# Fitting a nanobody to a charged patch on a helix-turn-helix regulator

A protein surface crowded with both positive and negative charges poses a hard chemical problem. Its charged groups are comfortable in water, and a binder that covers them must offer new partners without pushing like charges together. The target here, a bacterial helix-turn-helix transcriptional regulator, presents such a site.

Target sequence: MQRHCQHLCERFQLAMELLARPWNGLIVATLEEGPLRFGELAERVEGIGDRMLSSRLKELEAGGVLVREVEPGPPVRVRYRLTPAGEGFRAVLDSISRWGEQLEQGRRSAGGASARAPRRARAAAGARAARQP

Starting nanobody: QVQLVETGGGLVQAGGSLRLSCAASGNLSSIDRVGWYRQAPGKQRELVAAITDTDYTRYADSVQGRFTISRDNAKNAVYLQMNSLTPEDTAVYFCNAIQYDDDDPGEKDDYWGQGTQVTVSS

Co-folded model of the target and the binder:
Amino acid sequence: MQRHCQHLCERFQLAMELLARPWNGLIVATLEEGPLRFGELAERVEGIGDRMLSSRLKELEAGGVLVREVEPGPPVRVRYRLTPAGEGFRAVLDSISRWGEQLEQGRRSAGGASARAPRRARAAAGARAARQP
Amino acid sequence: QVQLVETGGGLVQAGGSLRLSCAASGNLSSIDRVGWYRQAPGKQRELVAAITDTDYTRYADSVQGRFTISRDNAKNAVYLQMNSLTPEDTAVYFCNAIQYDDDDPGEKDDYWGQGTQVTVSS
Repeated sequence: MQRHCQHLCERFQLAMELLARPWNGLIVATLEEGPLRFGELAERVEGIGDRMLSSRLKELEAGGVLVREVEPGPPVRVRYRLTPAGEGFRAVLDSISRWGEQLEQGRRSAGGASARAPRRARAAAGARAARQP
Repeated sequence: QVQLVETGGGLVQAGGSLRLSCAASGNLSSIDRVGWYRQAPGKQRELVAAITDTDYTRYADSVQGRFTISRDNAKNAVYLQMNSLTPEDTAVYFCNAIQYDDDDPGEKDDYWGQGTQVTVSS
């Protein structure tokens, strides 16, 4: 068992540590449409505190997921942009979403409709306007 | 340095409307986020609405659909349009501005106005 993981475990552990850390998925998803300044990330990533966001961004930069860019102009601004490796995280999120759909379908088939719990849908609140963090 | 002055508060009947204004003495275009907060007696200050320098907006659930935040950089001001007011909206409303340090984003300058009273009678 440990022998099977000697080389794959290091690459696997790196990816799993990035995936499993709170906020990383949401930070990356928020950056998918383009680079953003810290204040914008702090507002769009609802619930993250400023210190946690700063820490996560430093760790993600050190891990090669994003870069700090100095944007010219008055005033000069700093933005965070995904690297190509960071854009690969999206494919993982898409795969997780597809797997989640398969798990849900398996649950419905195995549990039958009679065992369904009432779903507390939040769609009405979210459909009125884009959630603003 | 940024100084903030709120105006537009007052007494209004339930179902009525008010528009709050936050005038800034500094360059608002350098501010990352402007927010409106409110504090009712005996309660903690809570976020009501926020707007970023890219016009991304966020609202507390309790005011969603009734309140609108906007900014006008030419007038160096931020507004809160409050419609369909209820007595539960009674509070002192504060304007808040945040400027993050681009070199150390965990550091920020955090500016507050004096507040303006909003009272909604039934």

All structures and binding outcomes here are predicted by a computational model, not measured. Residues are numbered sequentially along each chain, not by an antibody scheme. Mutations fall in the nanobody's binding loops, CDR1 to CDR3, and each mutant is compared with its parent, the best design so far.

## Y to N at position 100

What happens when a large CDR3 ring becomes a small amide? The mutant is more likely to bind, by the model, and becomes the parent.

Y100 lies against target F38, G39 and D50 and hydrogen-bonds to D50. N100 keeps that bond and the F38 contact. The pose shifts, and binder R33 now meets target G39 and forms a salt bridge with target D50, while binder D53 moves away from the like-charged target E40. The smaller side chain may permit this better pairing of charges.

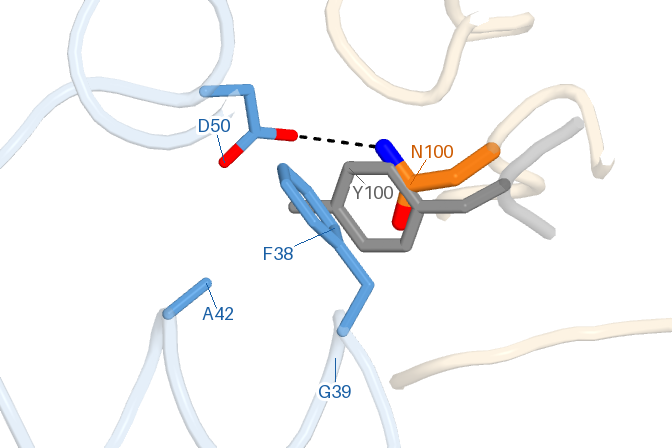
Y to N at position 100, with the old side chain gray, the new one orange, and target F38, G39, A42 and D50 blue. Dashes in these pictures mark polar contacts in a single prediction; a bond that most other predictions lack is treated as absent in the text.

## D to E at positions 102 and 110

Does lengthening these CDR3 acids matter? The calculation favors the mutant, and both mutations are carried forward.

In the parent, D102 touches target V78 and makes a backbone hydrogen bond to target R68. E102 keeps both and adds a salt bridge to target R37, packing against R77 and a hydrogen bond to the V78 backbone. Longer reach is a plausible cause, since position 110 has no lasting contact either way, but the two mutations are not tested separately.

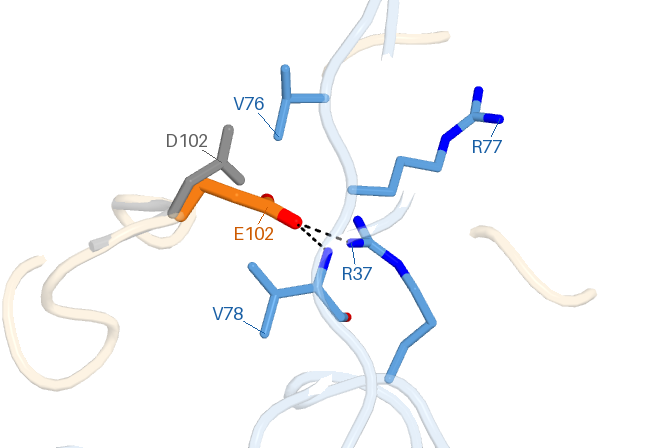
D to E at position 102, near target R37, V76, R77 and V78.

## R to G at position 58

What follows from removing this CDR2 side chain? Binding becomes far less likely, by the model, and the parent stays.

R58 forms salt bridges with target E43 and E46 and hydrogen-bonds to the E43 backbone. The mutant cannot be placed reliably. Those attractions appear to outweigh the closeness of target R131, though glycine's flexibility could also contribute.

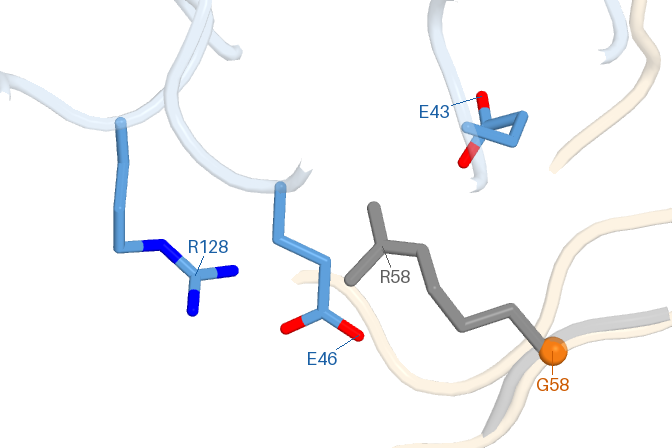
R to G at position 58, overlaid on the parent's pose, near target E43 and E46.

## N to Y at position 100 and D to Y at position 103

How does CDR3 fare with a pair of tyrosines? This mutant is disfavored by the calculation.

Y100 regains its packing against target G39 and D50, but the pose shifts and binder R33 loses both residues. Position 103 trades a salt bridge with target R68 for contact with target V76. Either exchange could carry a cost.

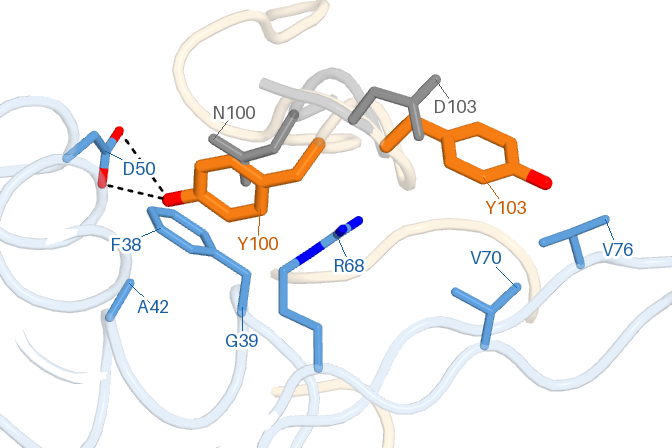
N to Y at position 100 and D to Y at position 103, near target F38, D50, R68 and V76.

## G to L at position 106

What if a CDR3 glycine gains a hydrophobic side chain? The calculation strongly disfavors it.

The G106 backbone hydrogen-bonds to target S54. L106 instead rests against target D50, R51 and S54, and in the shifted pose binder R33 loses its bridge to D50. Leucine may be covering polar groups without offering them partners.

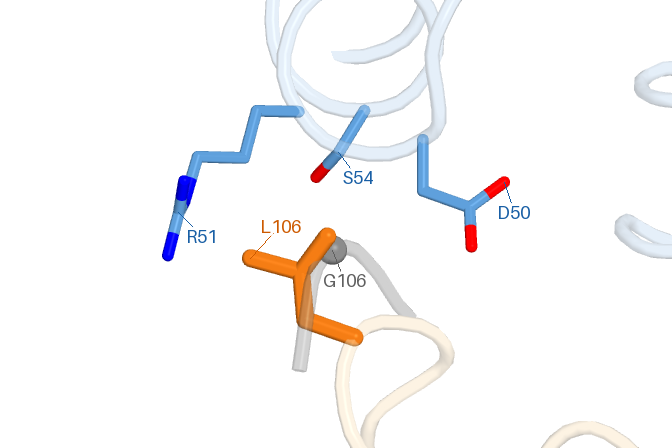
G to L at position 106, near target D50, R51 and S54.

## N to R at position 100

How does a positive charge do here? By the model, this mutant is far less likely to bind.

R100 replaces the hydrogen bond to target D50 with a salt bridge and touches target G39 as well as F38. Meanwhile binder R33 loses G39 and D50, and binder D53 approaches target E40. The new arginine seems to take a partner that another residue already serves.

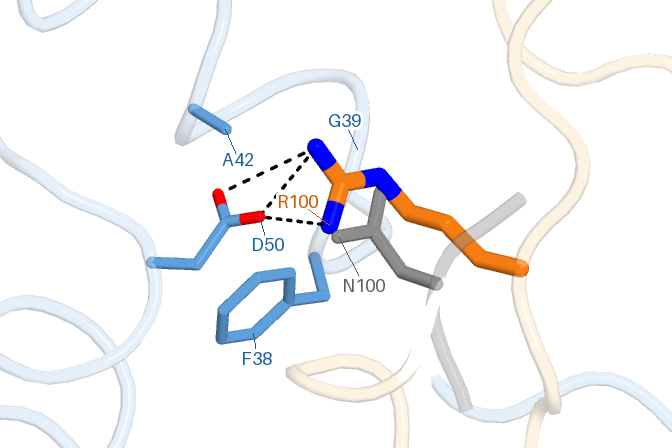
N to R at position 100, near target F38, G39 and D50.

## Y to Q at position 56 and D to S at position 104

What do smaller, neutral side chains do in CDR2 and CDR3? Together they are heavily disfavored by the calculation.

In the parent, Y56 lies across target E40, E43 and R44, and D104 pairs with target K58. No dependable pose emerges for the mutant. Losing the ring's broad surface, the charge pair or both could be responsible.

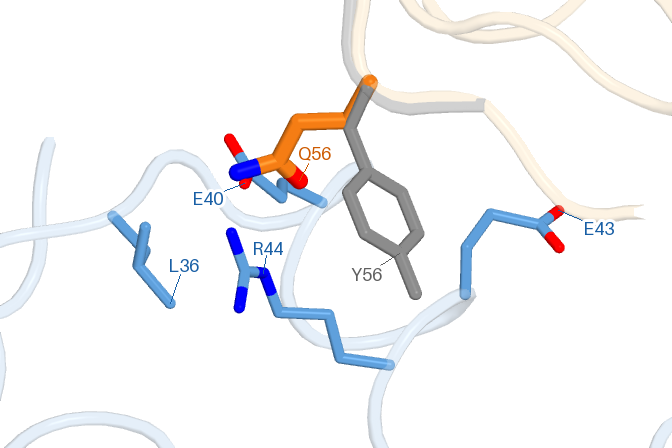
Y to Q at position 56, overlaid on the parent's pose, near target E40, E43 and R44.

## Y to A at position 56 and R to T at position 58

What comes of shortening these CDR2 neighbors together? The model makes binding much less likely.

Y56 and R58 together cover target E40, E43, R44 and E46, and without them the nanobody's placement is uncertain. This agrees with the earlier losses involving these positions, but it does not reveal each mutation's share.

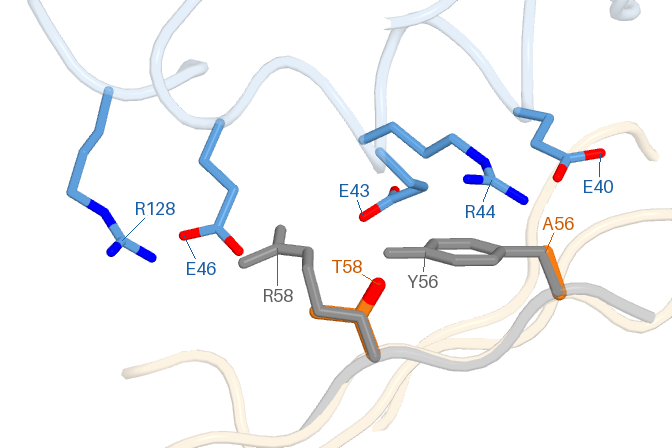
Y to A at position 56 and R to T at position 58, overlaid on the parent's pose, near target E40, E43, R44 and E46.

## N to Y at position 100

What does tyrosine do here on its own? The mutant is less likely to bind, by the model.

Y100 keeps the hydrogen bond to target D50 and adds packing against G39 and D50. Binder R33 again loses those residues, and binder D53 nears target E40. This mirrors the first mutant: a residue can touch more of the target while its neighbors give up contacts.

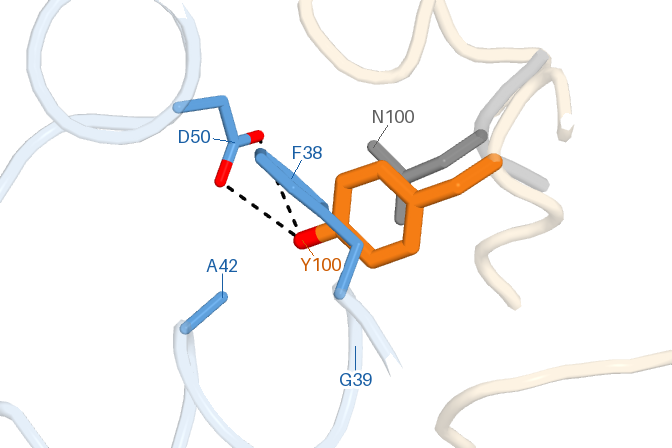
N to Y at position 100, near target F38, G39 and D50.

## S to E at position 30 and G to L at position 106

How does the leucine fare alongside a new CDR1 acid? The pair is strongly disfavored by the calculation.

S30 has no stable contact, and E30 only grazes target P75 and R77. L106 again exchanges the bond to target S54 for packing, with the same changes elsewhere as before. The leucine is probably enough to explain the result.

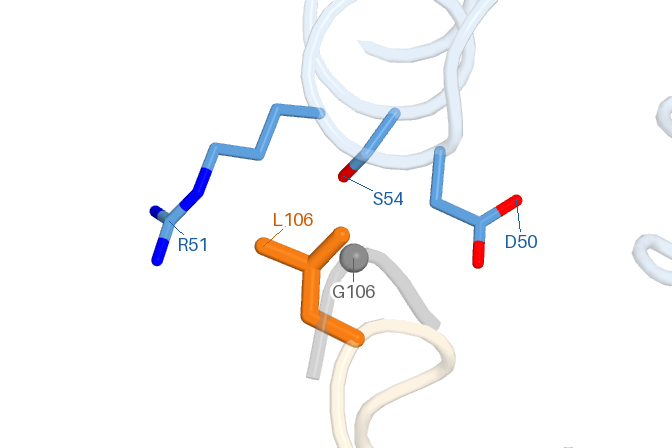
G to L at position 106, beside target D50, R51 and S54.

## N to Y at position 100 and G to L at position 106

What happens when these two mutations meet? The mutant is about as likely to bind as the parent, by the model, and the parent is kept.

Each is disfavored alone, so their effects do not simply add. Y100 and L106 touch the same target residues as they do separately, and binder R33 still loses target D50. The contacts do not explain the recovery.

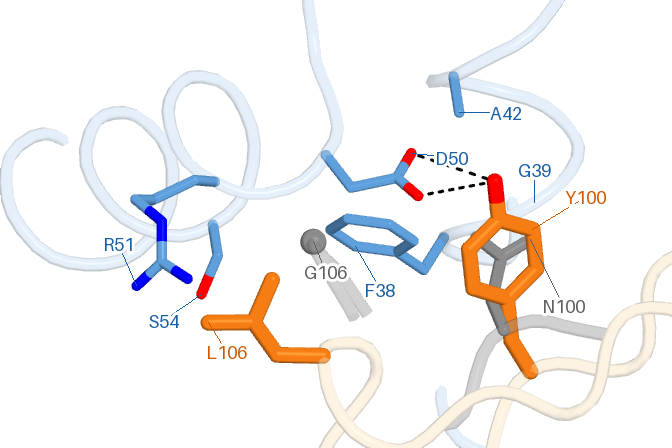
N to Y at position 100 and G to L at position 106, near target F38, G39, D50, R51 and S54.

## E to T at position 102

What if this acid becomes short and neutral? The calculation shows no clear preference, and the parent stays.

T102 keeps the backbone hydrogen bond to target R68 but loses target R37, R77 and V78, while binder T52 gains contact with target E40. The glutamate's salt bridge thus looks dispensable, which cautions against crediting it for the earlier gain.

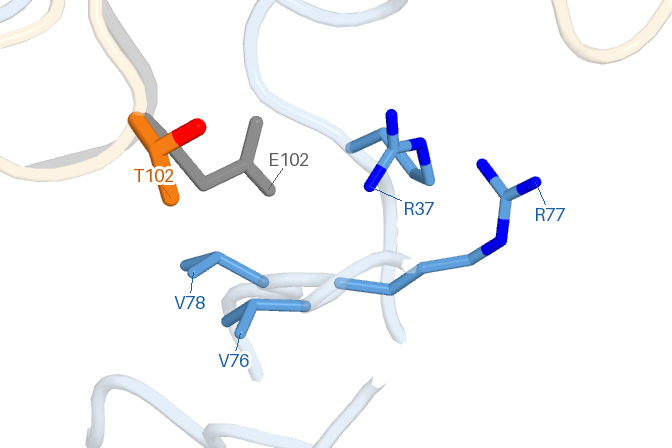
E to T at position 102, near target R37, R77 and V78.

## D to Y at position 103 and G to L at position 106

How does the leucine behave with a different tyrosine? This mutant is less likely to bind, by the model.

Y103 gives up the salt bridge to target R68 for a backbone hydrogen bond to it and contact with target V76. L106 again sits against target D50, R51 and S54 without glycine's hydrogen bond. The drop is smaller than with leucine alone, suggesting that its cost depends on the surrounding loop.

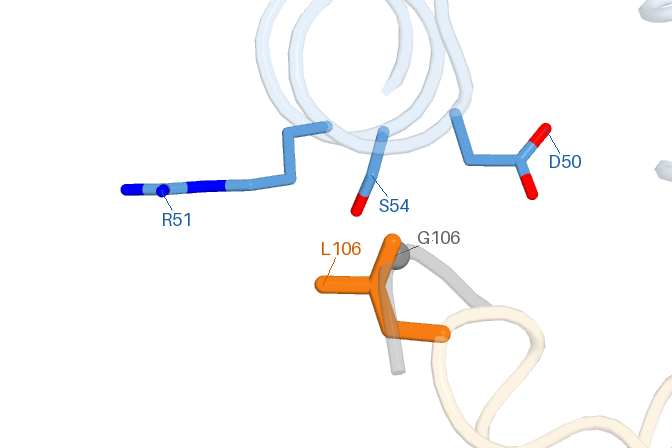
G to L at position 106, shown with target D50, R51 and S54.

## T to I at position 54 and G to S at position 106

What if CDR2 loses a hydroxyl and CDR3 gains one? The calculation disfavors this by a wide margin.

T54 touches target R37 and hydrogen-bonds to target E40, a bond that isoleucine's side chain cannot make. Serine might alter the backbone shape that lets G106 reach target S54. Without a trustworthy pose, both ideas remain guesses.

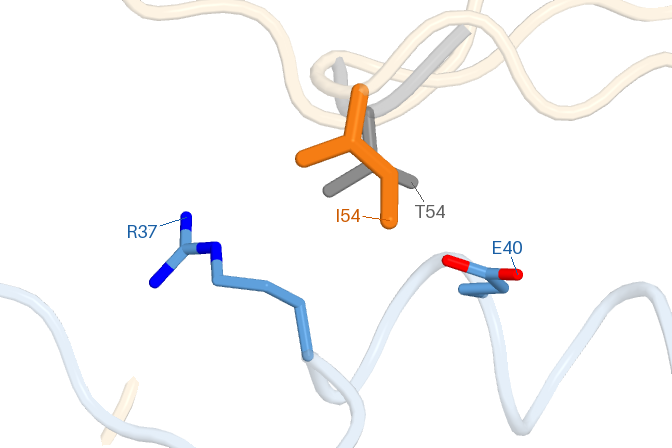
T to I at position 54, overlaid on the parent's pose, near target R37 and E40.

## D to Y at position 32 and R to Y at position 33

How do rings compare with charges in CDR1? The mutant is far less likely to bind, by the model.

In the parent, D32 pairs with target R37, and R33 with target E43 and D50. The model finds no convincing placement for the mutant, plausibly because neutral tyrosines cannot replace these salt bridges.

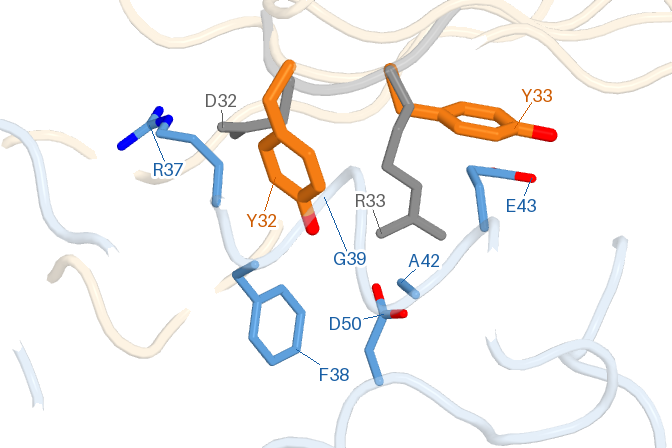
D to Y at position 32 and R to Y at position 33, overlaid on the parent's pose, near target R37, E43 and D50.

## What the predictions favor at this site

The best design carries Y to N at position 100 and D to E at positions 102 and 110. By the model it is more likely to bind than the starting nanobody, and its predicted interface is moderately confident.

Final sequence: QVQLVETGGGLVQAGGSLRLSCAASGNLSSIDRVGWYRQAPGKQRELVAAITDTDYTRYADSVQGRFTISRDNAKNAVYLQMNSLTPEDTAVYFCNAIQNDEDDPGEKDEYWGQGTQVTVSS

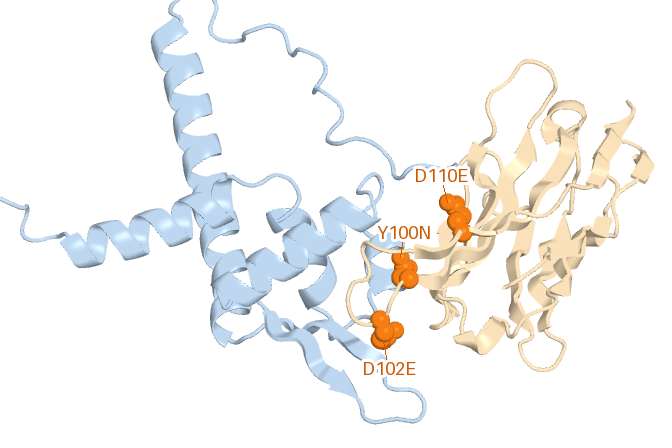
The whole final complex, with the target pale blue, the binder pale orange and side chains that differ from the start as orange spheres.

The predictions favor a binder that answers the target's charges with opposite ones. Binder acids D32 and D53 face target R37, while binder R33 spans target E43 and D50 and binder R58 spans target E43 and E46. Nearby, binder T54 supplies a hydroxyl and Y56 a flat ring. Of these, only R58 is tested alone.

In CDR3, the calculation prefers a small amide at position 100 and glycine at 106. Binder D103, D104, E107 and K108 pair with target R68, K58, R51 and D50, respectively, while position 102 accepts glutamate or threonine.

The predictions argue against stripping charges or polar partners from CDR1 and CDR2, and against adding bulk at position 100 or 106 alone. Tyrosine and leucine together at those positions are tolerated, however, so each combination needs to be judged across the whole interface.